The binder covered a mostly helical surface of a DUF2489 domain-containing protein from Comamonadaceae, where a patch of leucine, alanine and methionine lay among charged side chains. The binder was a nanobody, with three variable loops (CDR1 to CDR3) on a framework. Every structure and binding effect described here was computed, not measured.

Target sequence: MHGVDETLRLETKNAVVNTARDLAHRRTPFIEGIRLLAALRFSDSRLENDPDFMLFVAIASETDHHPSPEVRKHCSQAWLEKCDSEALALHEEHLRLVRLACDRLIERFS

Starting nanobody: DVQLQASGGGSVQAGGSLRLSCVASQNIFNNVTVGWYRQVPGSQRERVALIYGDSTSFAGSVEGRFTISRDNAKNSIYLQMNNLKPEDSAVYYCRAFPVGTYWGQGTQVTVSS

A model of the two together, with the target as the first chain:
């Protein structure tokens, strides 16, 4: 098979696989993992519209108001609790889709 | 350029059903993530559902009442809305990723008590 996945740089493949594993195994905060994986599509122009990355783009688009780790230092506790509760709910709602897409990316890029 | 058109809205009493359609100008639905969203005036647009391949997710507020299906022959995705409640009243939109940063007119759903 001679698809796009086979011709990608090893560095790109490793970044995608490691990030997908971390997200699937809950080793990174949900929103941070979603945002990182969505951003990795820019590692190669052939991935920018890739269907398995587009799921993460769609979920990330729901999270624009969630603070980054640096911004969290400046947020009230009440706001952080609201954001964290929302992140948990989003994770629950998307659990099956996120796991499926992560598993596909790991298989494709290993 | 791909255009998405949402339709099928209308007025219904609480407990009723509606089916919304999202039709693409090109055959794209095999390979994209598609979402249904809704917005009440003065509020942020909220995700109602996503479809990714043959798998779906739903916002908790509609879980168990809404379903989504795909008809690739008609370049269409459908949102079946059952047991509708007044709080489901909104303008509904569909969006495909990465296509469709332009939301269009949407389709109005009005649920009366």
């Amino acid at each position: 098979m001679h698809g796009v996945d086979e011709t990608l740089r090893l560095e790109t493949k490793n970044a995608v696989v490691n990030t997908a594993r971390d997200l699937a195994h809950r080793r990174t905060p949900f929103i941070e993992g979603i945002r990182l994986l969505a951003a990795l599509r820019f590692s190669d122009s052939r991935l920018e519209n890739d269907p398995d990355f587009m799921l993460f783009v769609a979920i990330a688009s729901e999270t624009d108001h969630h603070p980054s780790p640096e911004v969290r230092k400046h947020c009230s506790q009440a706001w952080l609790e609201k954001c964290d509760s929302e992140a948990l709910a989003l994770h629950e709602e998307h659990l099956r889709l996120v796991r499926l897409a992560c598993d596909r990316l790991i298989e494709r890029f290993s | 350029d791909v255009q998405l058109q949402a339709s099928g809205g209308g007025s219904v009493q609480a407990g009723g059903s509606l089916r919304l359609s999202c039709v693409a100008s090109q055959n794209i639905f095999n390979n994209v993530t598609v979402g249904w969203y809704r917005q009440v005036p003065g509020s942020q647009r909220e995700r109602v559902a996503l479809i990714y391949g043959d798998s779906t997710s739903f916002a908790g507020s509609v879980e168990g009442r809404f379903t989504i299906s795909r008809d690739n022959a008609k370049n269409s995705i459908y949102l079946q809305m059952n047991n509708l409640k007044p709080e489901d009243s909104a303008v509904y939109y569909c969006r495909a990723f990465p296509v469709g940063t332009y939301w269009g007119q949407g389709t109005q759903v009005t649920v009366s008590s």

Numbering runs sequentially along each chain, not by an antibody scheme. Each round made replacements in the current lead, initially the starting nanobody. Replaced residues always belong to the binder, and the residues they touch to the target.

## Round 1: An arginine in CDR2

The first replacement was Tyr52 to Arg. The tyrosine hydrogen-bonded to the target's Asp52 and Arg104 and rested against Leu55, Leu97, Leu100 and Ala101. The resulting complex was predicted to be far looser than with the current lead. The binder shifted to a different pose, with the arginine touching Val4 and Thr7 and forming a salt bridge with Glu11. A positive charge probably suited the original leucine-rich pocket poorly.

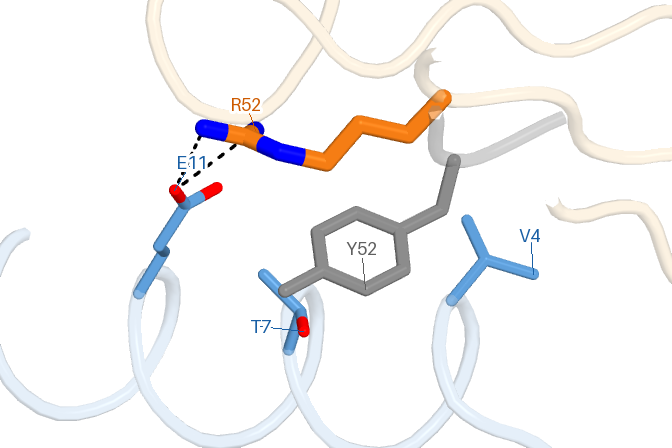
Tyr52 to Arg near target Val4, Thr7 and Glu11, with the old binder laid onto the new pose (old side chain gray, new orange, target blue). The close-ups each come from a single predicted structure, whose polar contacts are dashed; the text goes by what most predictions agree on, which may be fewer bonds.

## Round 2: An asparagine in CDR3

Thr101 to Asn changed a residue with no persistent target contact. Predicted affinity worsened sharply. The variant could not be placed reliably, and the contacts did not explain why.

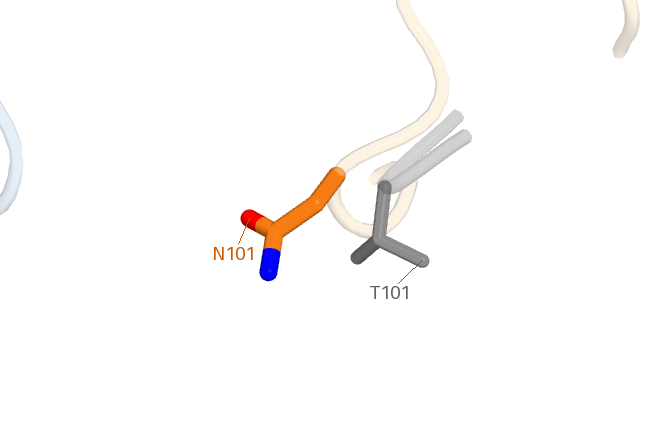
Thr101 to Asn, with no target residue close enough to draw.

## Round 3: A leucine at 52

Tyr52 to Leu removed the ring lying between the target's Asp52 and Arg104. With it, the binder was expected to underperform the current lead. Leucine touched only Leu100 and Arg104 and made no hydrogen bonds, suggesting that the pocket needed tyrosine's reach and polar tip as well as hydrophobicity.

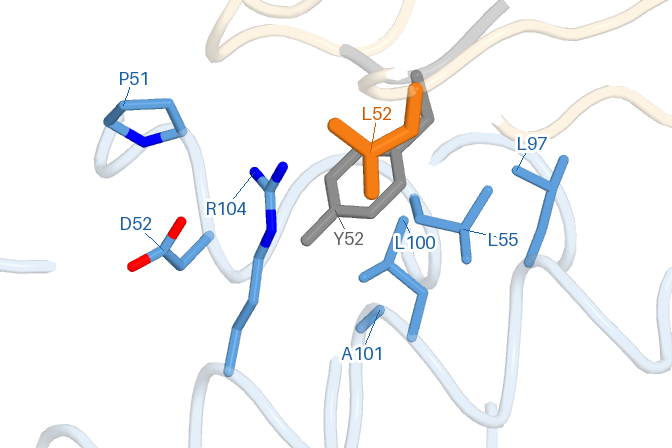
Tyr52 to Leu among target Asp52, Leu55, Leu97, Leu100 and Arg104.

## Round 4: CDR1 and CDR2 together

This round combined Asn31 to Leu, Thr33 to Asn and Tyr52 to Phe. Asn31 grazed the target's Pro51, Thr33 leaned on Met54 and Leu55, and Tyr52 filled its pocket. Computed affinity trailed the current lead's by a wide margin. No dependable pose emerged. Losing the tyrosine hydroxyl may have mattered, but the replacements could not be judged separately.

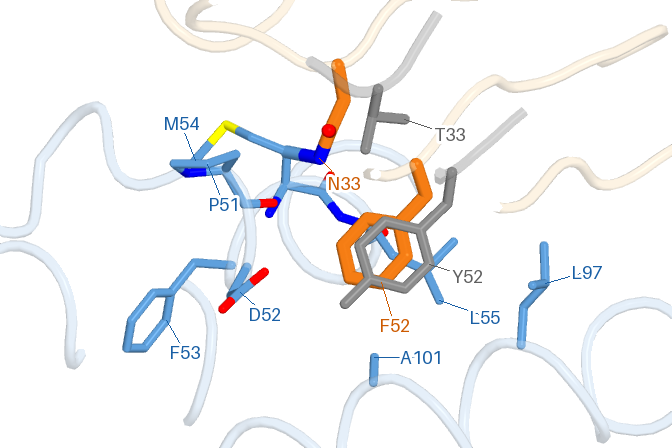
Tyr52 to Phe and Thr33 to Asn near target Asp52, Met54, Leu55 and Leu97.

## Round 5: A leucine at 97

Phe97 to Leu altered a CDR3 residue lying against the target's Met54 and Ala58. The modelled complex was much looser than the current lead's. Its pose was uncertain, but the broad, flat ring had probably covered this nonpolar stretch of helix better than leucine could.

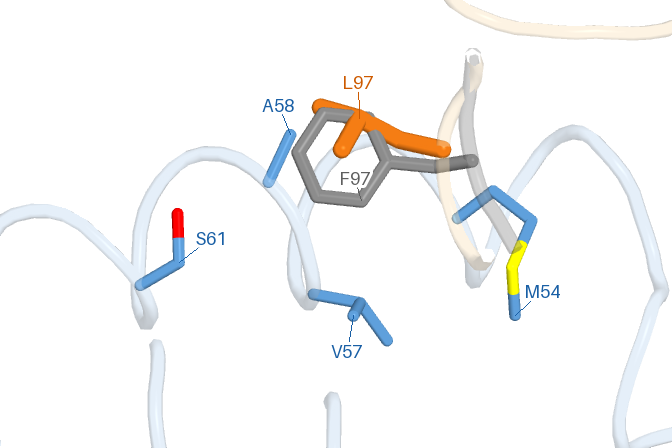
Phe97 to Leu, laid onto the earlier pose, beside target Met54, Val57, Ala58 and Ser61.

## Round 6: A proline in CDR1

Thr33 to Pro changed another neighbor of the target's Met54 and Leu55. Predicted affinity improved, and this design became the current lead. Proline kept both contacts, while binder Val32 reached target Pro51 and binder Leu50 reached target Leu97. The nonpolar ring plausibly suited these greasy partners and steadied the loop.

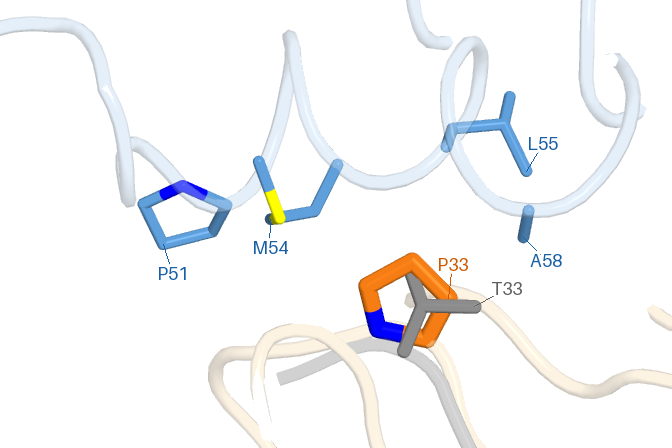
Thr33 to Pro beside target Pro51, Met54, Leu55 and Ala58.

## Round 7: A tyrosine at 98

Pro98 to Tyr replaced a CDR3 residue resting on the target's Asn49 and Met54. The variant was expected to track the current lead closely and was not kept. Tyrosine found no lasting contact, suggesting that proline's contacts had contributed little.

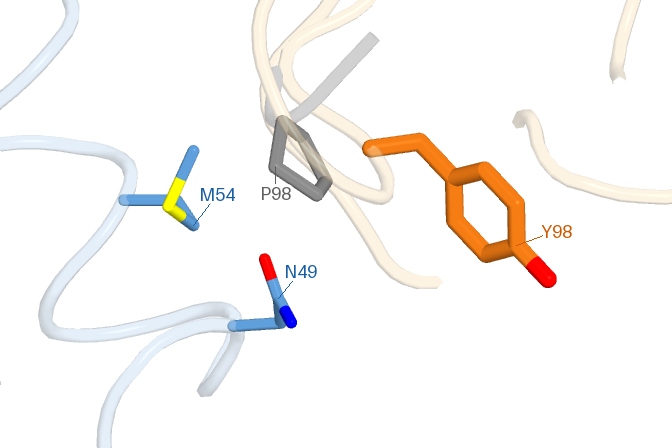
Pro98 to Tyr near target Asn49 and Met54.

## Round 8: A leucine at 98

Pro98 to Leu changed the same neighbor of Asn49 and Met54. Computed affinity roughly equalled that of the current lead, which stayed. Leucine touched Asn49, and binder Val99 gained packing and a backbone hydrogen bond there, while binder Val32 lost target Pro51. These shifts may have cancelled out, or simply mattered little.

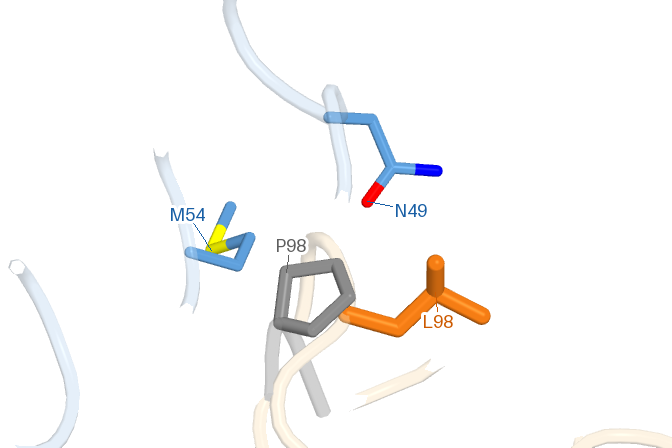
Pro98 to Leu near target Asn49 and Met54.

## Round 9: A valine in CDR2

Leu50 to Val shortened a side chain nestled against the target's Ala58 and Leu97. The complex was predicted to be far looser than with the current lead. No trustworthy pose was found. Valine, shorter and branched close to the backbone, probably could not span the gap between those residues.

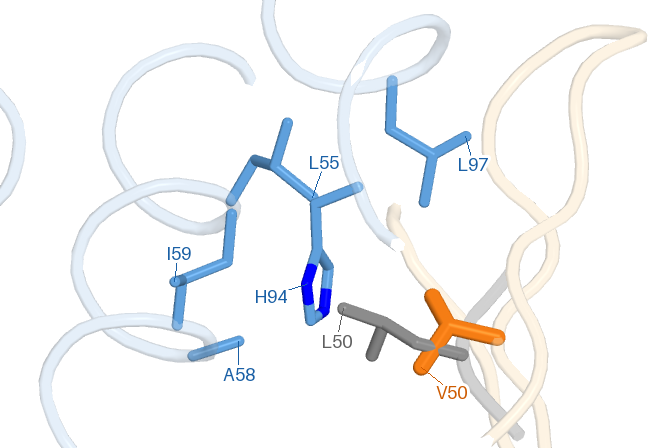
Leu50 to Val among target Leu55, Ala58, Ile59, His94 and Leu97.

## Round 10: Along CDR2

Leu50 to Ile, Tyr52 to Ser and Ser55 to Leu came together. Leu50 touched the target's Ala58 and Leu97, Tyr52 occupied its pocket, and Ser55 met Leu97. Modelled affinity fell steeply. The pose was unresolved and no single cause could be assigned, though positions 50 and 52 had each already proved sensitive.

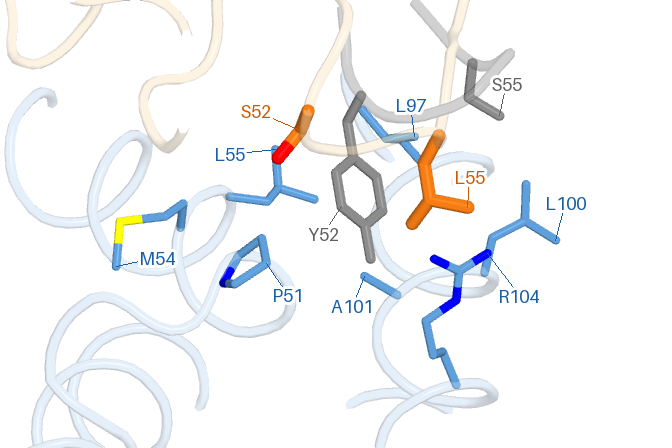
Tyr52 to Ser and Ser55 to Leu near target Leu55, Leu97, Leu100 and Arg104.

## Round 11: CDR2 and CDR3 together

This round joined Gly53 to Leu, Thr56 to Ala and Val99 to Gly. Gly53 brushed the target's Arg104, Thr56 skimmed Glu93 and Leu97, and Val99 had no stable contact. With these included, the binder was predicted to outbind the current lead, and all three were carried forward.

Leu53 settled against Leu100 and Arg104, Ala56 only grazed Leu97, and Gly99 made no steady contact. Binder Tyr52 lost its hydrogen bond and packing with Arg104, and binder Val32 left Pro51. The added nonpolar coverage at 53 was a plausible explanation, but no variant isolated it.

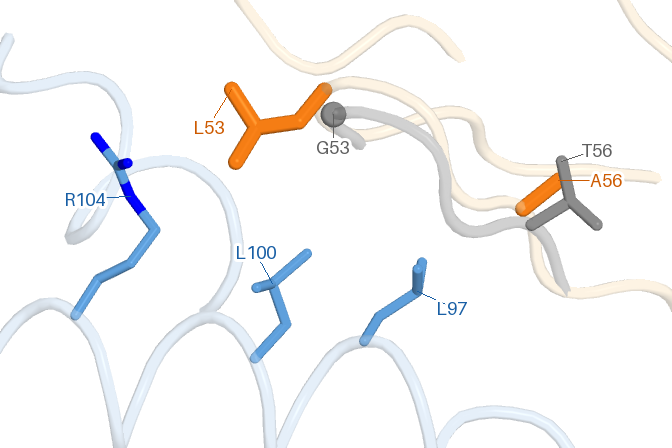
Gly53 to Leu and Thr56 to Ala beside target Leu97, Leu100 and Arg104.

## Round 12: An alanine at 55

Ser55 to Ala changed a residue now only lightly touching the target's Arg96, Leu97 and Leu100. Expected affinity about matched that of the current lead, so serine stayed. Alanine sat more firmly against Arg96 and Leu97, apparently too small a gain to matter.

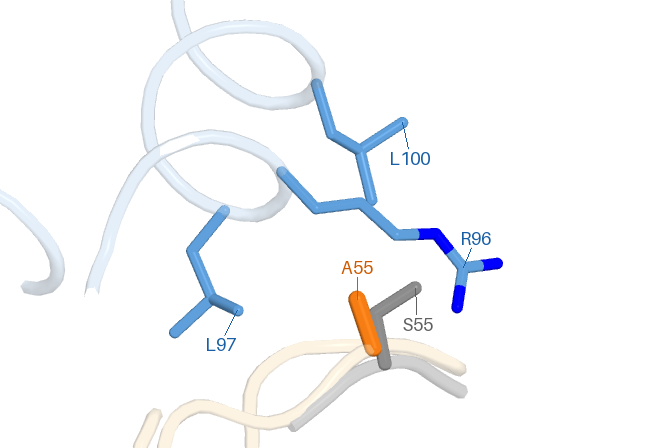
Ser55 to Ala near target Arg96, Leu97 and Leu100.

## Round 13: Asparagine, lysine and leucine

Tyr52 to Asn, Ser55 to Lys and Phe97 to Leu were combined. Tyr52 bonded to the target's Asp52 amid the leucines, Ser55 skirted Arg96, Leu97 and Leu100, and Phe97 covered Met54, Val57 and Ala58. The predicted complex was much looser than the current lead's. It had no reliable pose. Losing both aromatic rings was a likely cause, and lysine near Arg96 may have added repulsion.

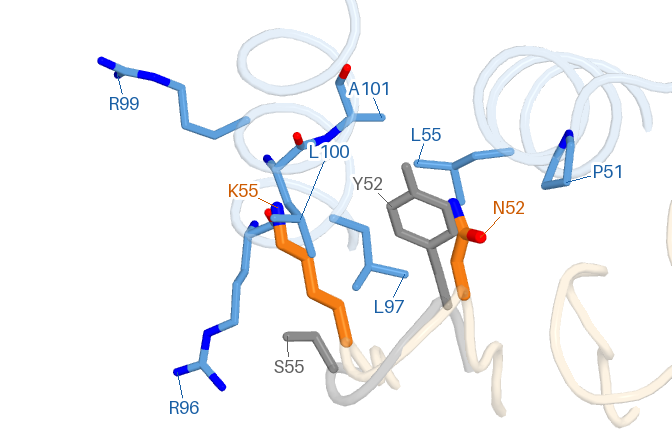
Tyr52 to Asn and Ser55 to Lys, laid onto the earlier pose, near target Leu55, Arg96, Leu97 and Leu100.

## Round 14: A tyrosine at 53

Leu53 to Tyr enlarged the side chain against the target's Leu100 and Arg104. Predicted affinity held level, and leucine was retained. Tyrosine kept both contacts and hydrogen-bonded to Arg104, a bond that perhaps gained little in competition with water.

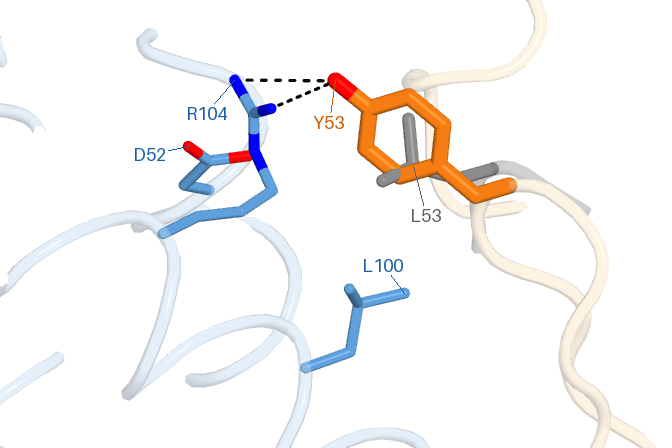
Leu53 to Tyr near target Asp52, Leu100 and Arg104.

## Round 15: A serine at 98

Pro98 to Ser again changed the residue beside the target's Asn49 and Met54. The binder was expected to keep pace with the current lead, so proline remained. Serine made no sustained contact, further evidence that this position bore little load.

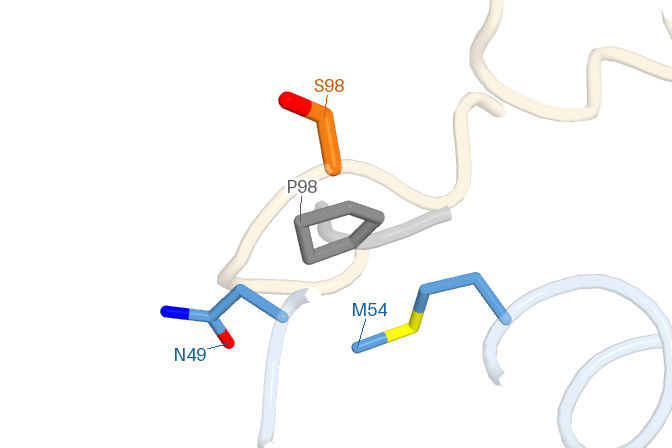
Pro98 to Ser near target Asn49 and Met54.

## Round 16: An aspartate in CDR2

Ser57 to Asp replaced a residue that hydrogen-bonded to the target's His94 and touched Leu97. Computed affinity was on a par with the current lead's, and serine stayed. Aspartate preserved those interactions and also met Glu93, whose like charge may have offset any benefit.

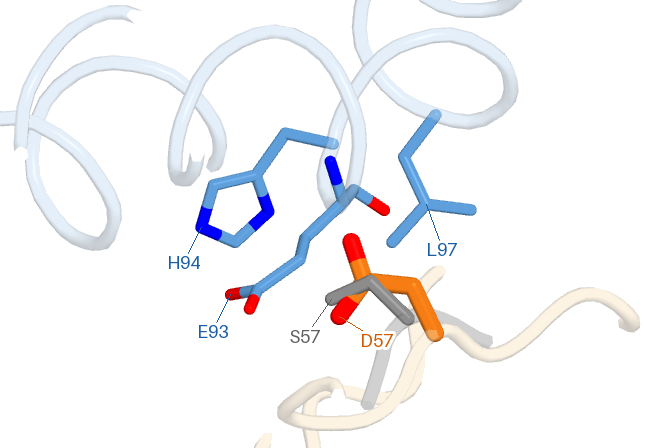
Ser57 to Asp beside target Glu93, His94 and Leu97.

## What the predictions favored

The best design came from round 11 and carried Thr33 to Pro, Gly53 to Leu, Thr56 to Ala and Val99 to Gly. It was predicted to bind far better than the starting nanobody, with a confidently modelled interface.

Final nanobody: DVQLQASGGGSVQAGGSLRLSCVASQNIFNNVPVGWYRQVPGSQRERVALIYLDSASFAGSVEGRFTISRDNAKNSIYLQMNNLKPEDSAVYYCRAFPGGTYWGQGTQVTVSS

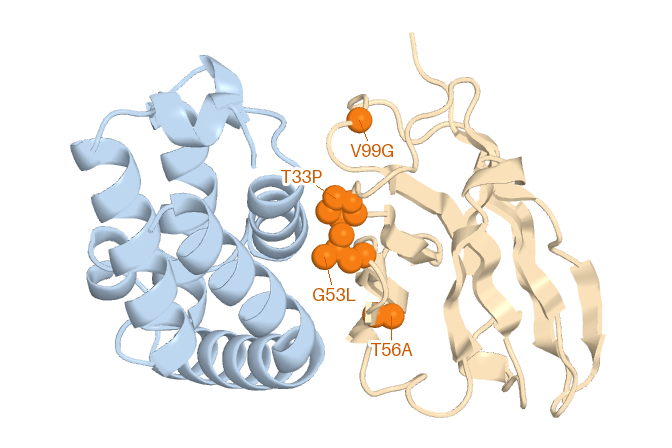
The whole final complex, with the target pale blue, the binder pale orange and side chains differing from the start as orange spheres.

The predictions favored a close nonpolar fit built around three binder residues: Tyr52 in the leucine-rich pocket with a hydrogen bond to target Asp52, Phe97 over Met54, Val57 and Ala58, and Leu50 reaching Ala58 and Leu97. They also favored proline at 33 against Met54 and Leu55, while leucine or tyrosine at 53 served equally against Leu100 and Arg104.

On the polar side, binder position 57 hydrogen-bonded to target His94 as either serine or aspartate. In the binder's framework, Arg47 formed salt bridges with target Glu62 and Glu93, and the Gly60 backbone bonded to Glu93, though neither position was varied. Position 98 accepted varied side chains, and 55 accepted serine or alanine. The predictions argued against shrinking Leu50 or Phe97, replacing Tyr52, or putting asparagine at binder position 101, even though it lacked steady contact with the target.